# Nanobody changes at the surface of a UPF0122 protein

The target was UPF0122 protein B5F80_07905, from Bacillota.

Target sequence: MLEDVVRKGRLLDIYGPLLTERQRRCMEMYFEMDLSLTEIGEELNISRQGAYDMLRRASRSLEEYEERLHLLARNDAAREKLDQAAALLEQGTAEQIEQAAHILKEIEL

Starting nanobody, numbered sequentially along its chain: QVQLQESGGGLVMTGGSLRLSCAVSGRTYYLEYIAWFRQAPGKEREFVSGMNLLINKTYSADSVKDRFTISRDKTKNTVYLQMNSLKPEDTAVYYCAAADYFDEDTYDAVSAFDYWGQGTQVTVSS

In silico complex, binder last:
Amino acid sequence: MLEDVVRKGRLLDIYGPLLTERQRRCMEMYFEMDLSLTEIGEELNISRQGAYDMLRRASRSLEEYEERLHLLARNDAAREKLDQAAALLEQGTAEQIEQAAHILKEIEL
Amino acid sequence: QVQLQESGGGLVMTGGSLRLSCAVSGRTYYLEYIAWFRQAPGKEREFVSGMNLLINKTYSADSVKDRFTISRDKTKNTVYLQMNSLKPEDTAVYYCAAADYFDEDTYDAVSAFDYWGQGTQVTVSS
């Protein structure tokens, strides 16, 4: 649930280019612009149900892309390691600099 | 697949409150709908409250709509049923159920749900 809105925005950033233009606009209008399904239907010249179906289909596609490619998960893992290394470098002892270097070398891209 | 586990049931006095939890695990990002049902002894399972997980629209049975609120936790795969102003007729086993696909025409139908939890007992005493 938490991740549904924030997660959809992040997935849309990563995988949006793989969606159709209308699907991407539908996701943006609903999740970023806070438009109702009725308003989206009016903008796209489709019914409220059509807007819901497009939103559903786009949302499932984004999750399918992530299930296969794991780009969001890999990004999160890399960010976690970057944050750990940055924290060590702020303290900056010789041992902490060495630890930070090891962590950075472990980042998988 | 998807696993559901209810908790939070128990014994409460009339007028009291309880919060039920449903922990959802497995392939959760494809679920479109989750709901609470209840079954009193000798009766059929009946719809209590549900939530469309894509748009956060909620549905509630008329008998509970002013007293029960379905919600979900932004940091966990957990759905809640907040039950206030409990009455003896609310005594039942409460079930969490989830569906891969949401259909607004059958949002309250037992047959529309693909996954079910084990249930948690709620008993409201006089």

All structures and binding outcomes here came from prediction, not measurement.

## Contacts across the three CDR loops

Trial 1 changed binder Asn52 to Ala, and predicted affinity fell sharply. This CDR2 asparagine had hydrogen-bonded to target Tyr52, which a methyl side chain cannot do. The variant could not be placed reliably on the target, suggesting that the amide helped to seat the loop.

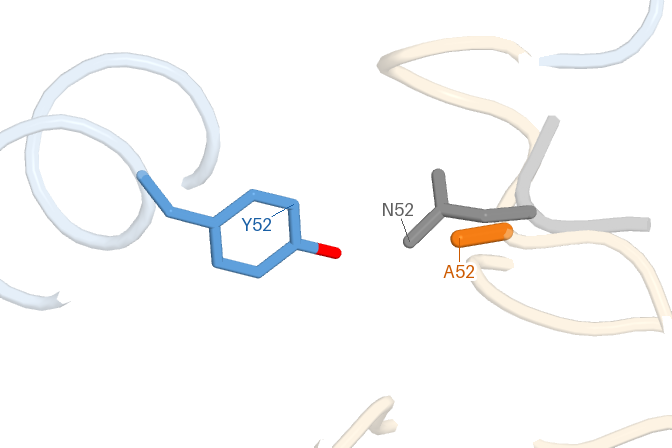
Binder Asn52 to Ala beside target Tyr52, with the old side chain gray, the new one orange and target residues blue. In every panel, a dashed line is a polar contact in that particular model; a bond that most other predictions lack is treated as absent in the text.

In trial 2, Tyr30 to Ile and Glu32 to Leu, both in CDR1, made the binder much worse at holding the target in the prediction. Binder Tyr30 had lain against target Glu63, Glu64 and Glu67 amid hydrogen bonds, while Glu32 formed a salt bridge with target Arg60. No dependable pose emerged, perhaps because hydrocarbon side chains suited this charged surface poorly.

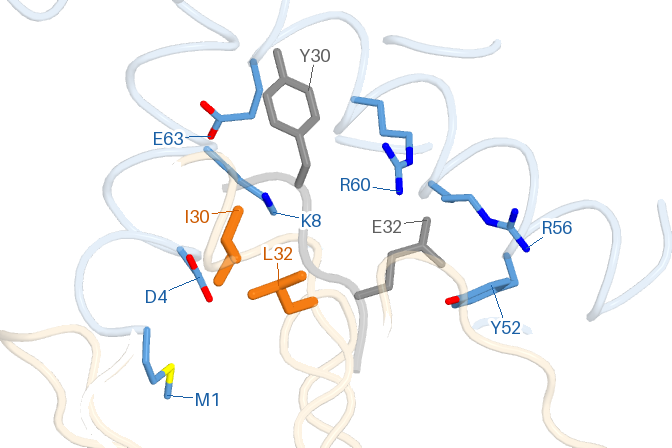
Binder Tyr30 to Ile and Glu32 to Leu, overlaid on the earlier pose near target Arg56, Arg60 and Glu63.

Trial 3 changed Tyr101 to Arg and Phe102 to Arg in CDR3, weakening the modelled interface. Tyr101 had rested on target Arg60, and its replacement brought positive charge beside positive charge, a likely source of repulsion. Phe102 had only grazed target Tyr52, and Arg102 found no lasting partner.

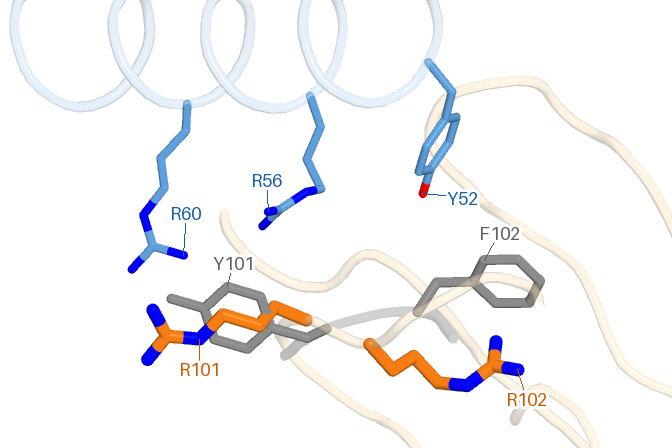
Binder Tyr101 to Arg and Phe102 to Arg, with target Tyr52, Arg56 and Arg60.

With Tyr29 to Asn and Leu54 to Asp in trial 4, the predicted grip loosened greatly. Binder Tyr29 had leaned on target Arg7 and Glu63, and Leu54 on target Tyr52, Leu55 and Arg56. The new pose was uncertain. Aspartate is costly to bury where a leucine fitted, though either change could have been responsible.

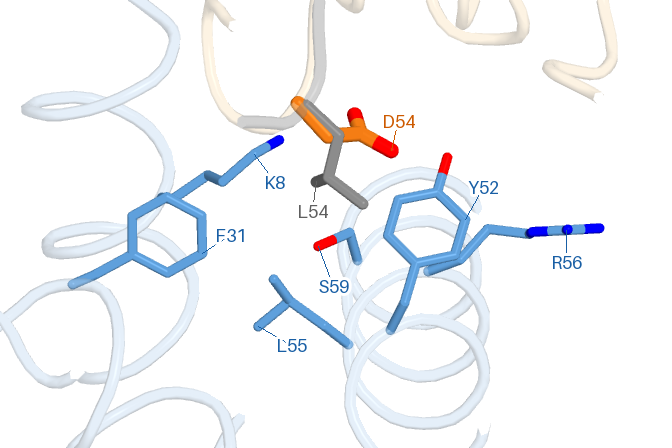
Binder Leu54 to Asp, overlaid on the earlier pose among target Tyr52, Leu55 and Arg56.

Trial 5 combined Asn52 to Thr, Asp100 to Pro and Tyr101 to Trp, and computed affinity dropped steeply. The original residues had bonded to target Tyr52, bonded through the backbone to target Arg60, and rested on that arginine, respectively. Proline restricts backbone shape, and threonine lacks asparagine's amide, but without a trustworthy pose the cause remained open.

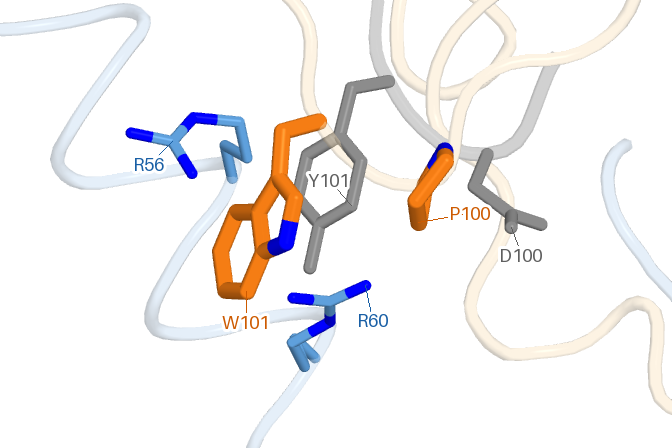
Binder Tyr101 to Trp and Asp100 to Pro, with target Arg56 and Arg60.

According to the prediction, Tyr29 to Phe, Leu54 to Tyr and Asp100 to Leu left the binder worse at holding the target in trial 6. Its placement was again unclear. The larger ring at 54 may have crowded target Tyr52 and Leu55, and Leu100 removed a negative charge near target Arg60.

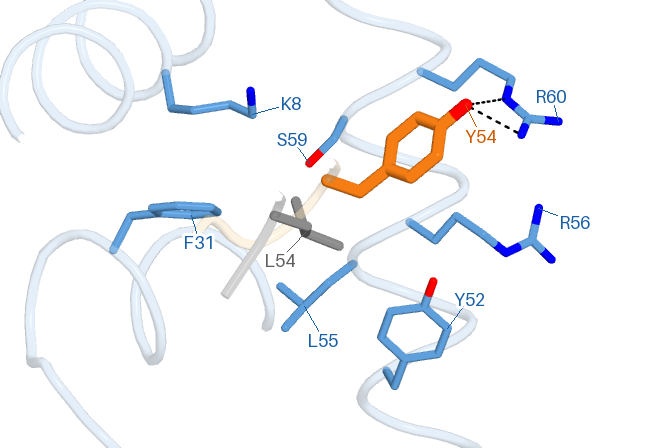
Binder Leu54 to Tyr among target Tyr52, Leu55 and Arg56.

Trial 7, Ile55 to Val, left the modelled interface about as strong as before. The shorter CDR2 side chain still met target Tyr30 and Tyr52, although contact with target Leu37 and a backbone hydrogen bond to target Tyr30 disappeared. Those contacts seemed dispensable, but with no gain, Ile55 stayed.

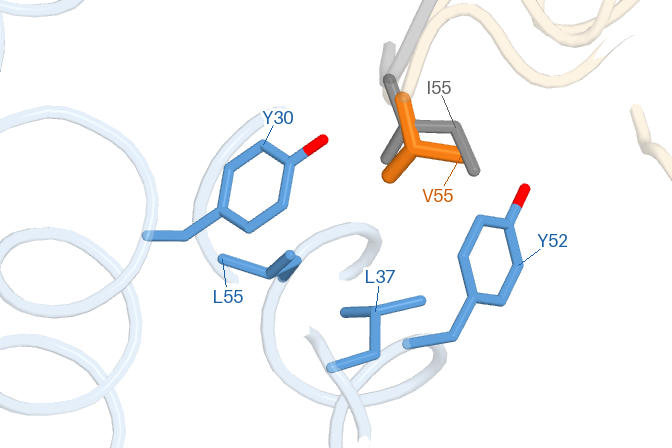
Binder Ile55 to Val, with target Tyr30, Leu37 and Tyr52.

The predicted grip of the Glu32 to Gln variant in trial 8 loosened drastically, and no reliable pose was found. Glutamate had lain along target Arg56 and paired with target Arg60. Because glutamine is similar in size but neutral, this single change pointed to a need for negative charge there.

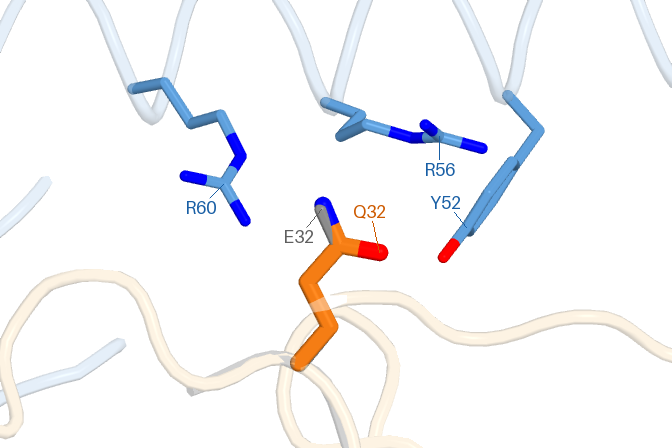
Binder Glu32 to Gln, overlaid on the earlier pose beside target Arg56 and Arg60.

Trial 9 introduced Tyr29 to Ser, Tyr30 to Arg and Leu54 to Tyr, and expected affinity fell heavily. Both rings that had met target Glu63 were gone, and the bulkier residue again occupied the site beside target Leu55. The binder had no convincing placement, so the effects could not be separated.

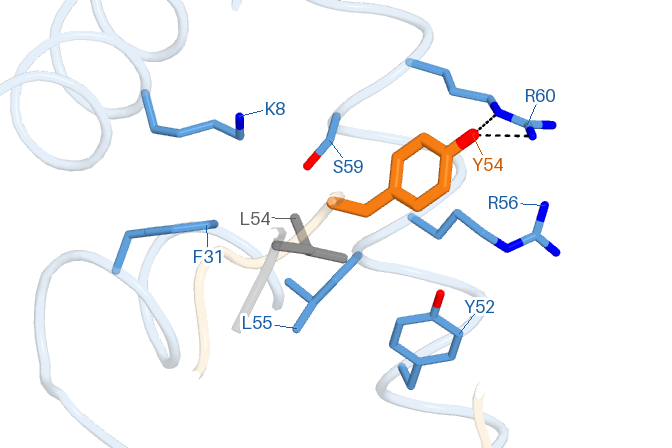
Binder Leu54 to Tyr, with target Phe31, Tyr52, Leu55 and Arg56.

In trial 10, Arg27 to Tyr was predicted to make the binder worse at holding the target. This CDR1 arginine had formed a salt bridge with target Glu67. Neutral tyrosine could not replace that attraction, which may explain why the pose became uncertain. The starting design remained the running best.

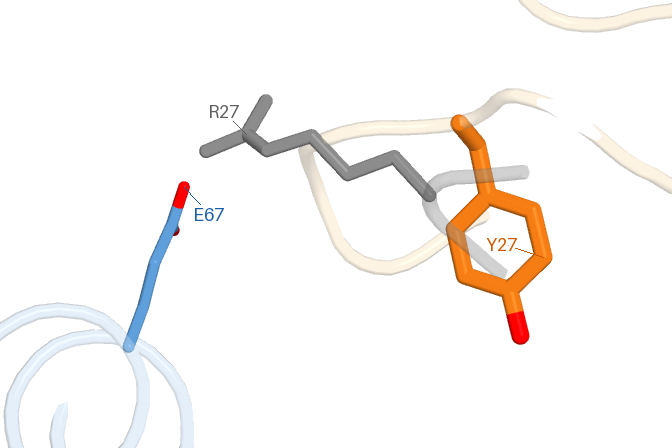
Binder Arg27 to Tyr near target Glu67.

## The helical face from Gln49 to Glu67

Trial 11 changed Glu32 to Asp and Phe102 to Trp, strengthening the modelled interface. The shorter acid kept the salt bridge to target Arg60, added one to Arg56 and hydrogen-bonded to target Tyr52. Trp102 settled against that tyrosine, which phenylalanine had only brushed, and its backbone bonded to target Gln49. Both changes plausibly helped, and both entered the running best.

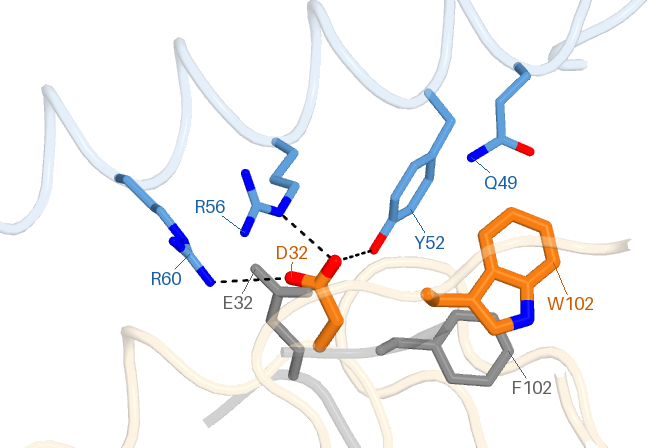
Binder Glu32 to Asp and Phe102 to Trp, with target Gln49, Tyr52, Arg56 and Arg60.

With Tyr29 to Ser, Asn56 to Gly and Trp102 to Phe in trial 12, the computed grip loosened greatly. Tyr29 had by then spanned target Glu63, Glu64 and Glu67, whereas serine held none of them, and the binder's Arg27 salt bridge vanished too. Phe102 retained tryptophan's contacts, and Gly56 only skimmed target Met1, making the missing ring at 29 the likeliest cause.

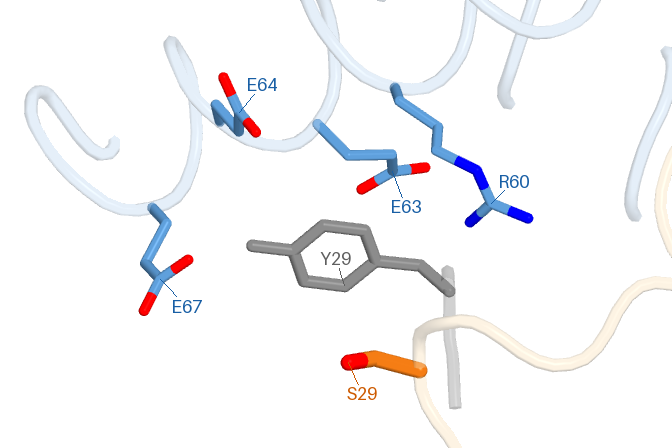
Binder Tyr29 to Ser, with target Glu63, Glu64 and Glu67.

Trial 13 made the changes Tyr29 to Phe, Tyr33 to Met and Asp100 to Glu, and predicted affinity rose. Phe29 covered the same target glutamates without the hydrogen bond to Glu67, suggesting that the ring mattered more than its hydroxyl. Position 33 stayed clear of the target, and Glu100 preserved backbone bonds to target Arg56 and Arg60. The contacts did not explain the gain, but all three changes were carried forward.

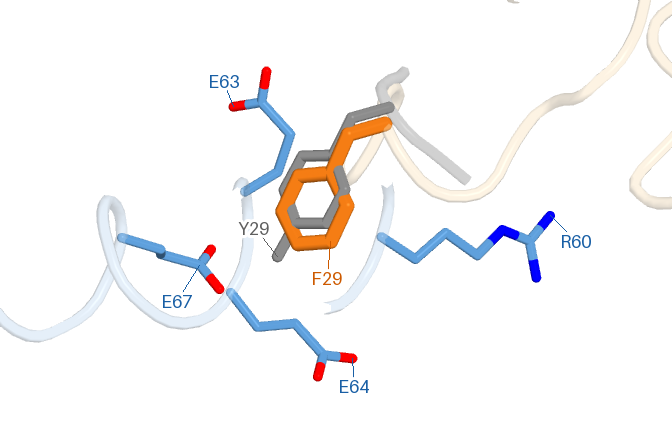
Binder Tyr29 to Phe, with target Glu63, Glu64 and Glu67.

## The rim and nearby loop positions

According to the prediction, Phe29 to Gln, Tyr30 to Asp and Asn56 to Phe made the binder no better or worse at holding the target in trial 14. CDR1 lost its packing on the target glutamates and the Arg27 salt bridge, although Asp30 kept the backbone bond to target Arg60. In CDR2, Asn56 had just reached target Asp4, whereas Phe56 nestled against target Met1, Asp4, Val5, Lys8 and Phe31. This new patch may have offset the losses. The running best was unchanged.

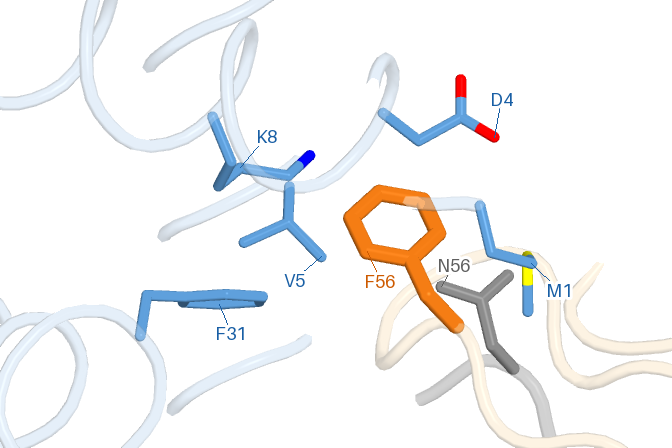
Binder Asn56 to Phe among target Met1, Asp4, Val5, Lys8 and Phe31.

Trial 15, Ala99 to Leu, strengthened the modelled interface and became the running best. Neither residue made steady contact with the target, so the effect was presumably indirect, perhaps through the shape of CDR3. Binder Lys57 no longer sat close to the like-charged target Arg48, although hydrogen bonds from Glu100 to target Arg56 and from Tyr101 to target Gln49 were also lost.

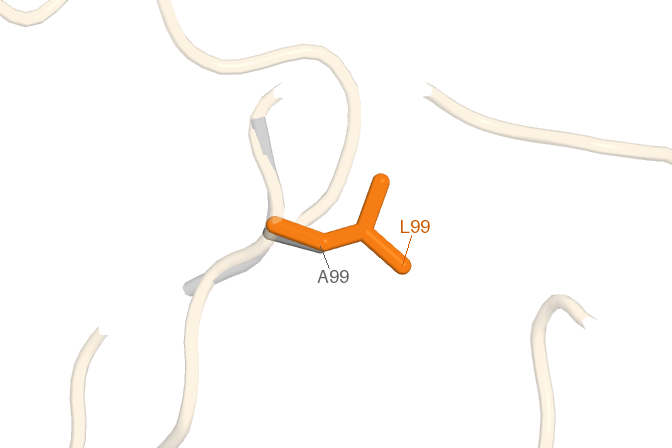
Binder Ala99 to Leu, with no target residue close enough to be drawn.

The predicted grip loosened with Phe29 to Leu and Asp103 to Ser in trial 16. Of the glutamates that phenylalanine had covered, leucine reached only target Glu63, and binder Tyr30 stopped packing against target Glu64. Position 103 scarcely met target Gln49 either way. Reduced CDR1 packing was the likelier cause, despite hydrogen bonds regained elsewhere.

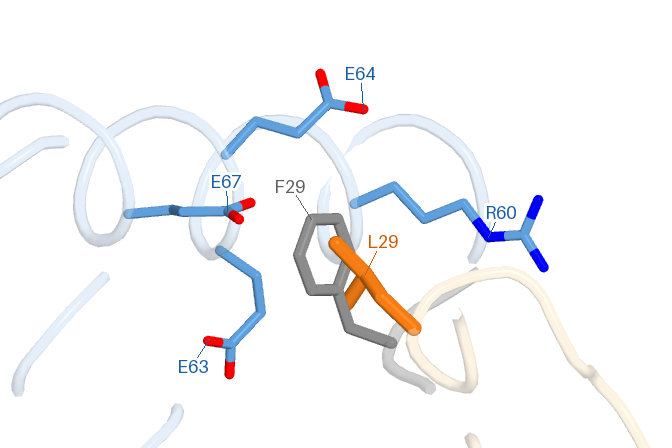
Binder Phe29 to Leu, with target Glu63, Glu64 and Glu67.

Trial 17 changed Lys57 to Ala in CDR2, and computed affinity fell. Neither side chain had a steady target partner. Binder Tyr30 lost its contact with target Glu64 while hydrogen bonds appeared elsewhere, hinting at a shifted pose, but the contacts gave no clear explanation. Lys57 was retained.

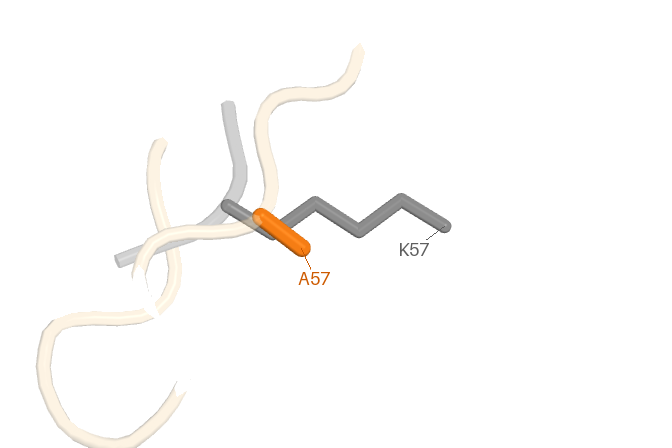
Binder Lys57 to Ala, with no target residue close enough to be drawn.

## The assembled interface

The best design came from trial 15 and carried Tyr29 to Phe, Glu32 to Asp, Tyr33 to Met, Ala99 to Leu, Asp100 to Glu and Phe102 to Trp. It was predicted to bind far better than the starting design, with a confidently modelled interface.

Final sequence: QVQLQESGGGLVMTGGSLRLSCAVSGRTFYLDMIAWFRQAPGKEREFVSGMNLLINKTYSADSVKDRFTISRDKTKNTVYLQMNSLKPEDTAVYYCAALEYWDEDTYDAVSAFDYWGQGTQVTVSS

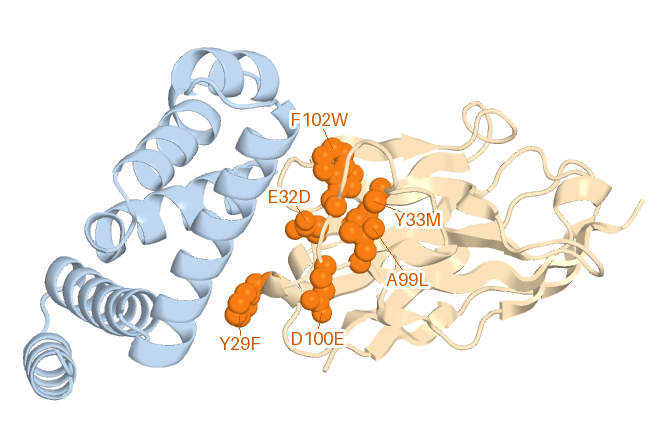
The whole final complex, with the target pale blue, the binder pale orange and side chains that differ from the start as orange spheres.

The predictions favored a binder that matched the target's charges: an acid at binder position 32 for target Arg56 and Arg60, and Arg27 for target Glu67. They favored rings at binder positions 29 and 30 over the target's glutamate patch. Around target Tyr52, the preferred binder residues were Asn52 for hydrogen bonding, Leu54 and either Ile55 or Val55 for aliphatic packing, and an aromatic residue at 102. Binder Leu99 and Lys57 were favored without steady contacts of their own.

The predictions argued against neutralizing binder position 32, placing positive charge beside target Arg60, or removing the CDR1 rings without compensating contact elsewhere. Aspartate and tyrosine at binder position 54 also looked unfavorable, although each was tried only alongside other changes.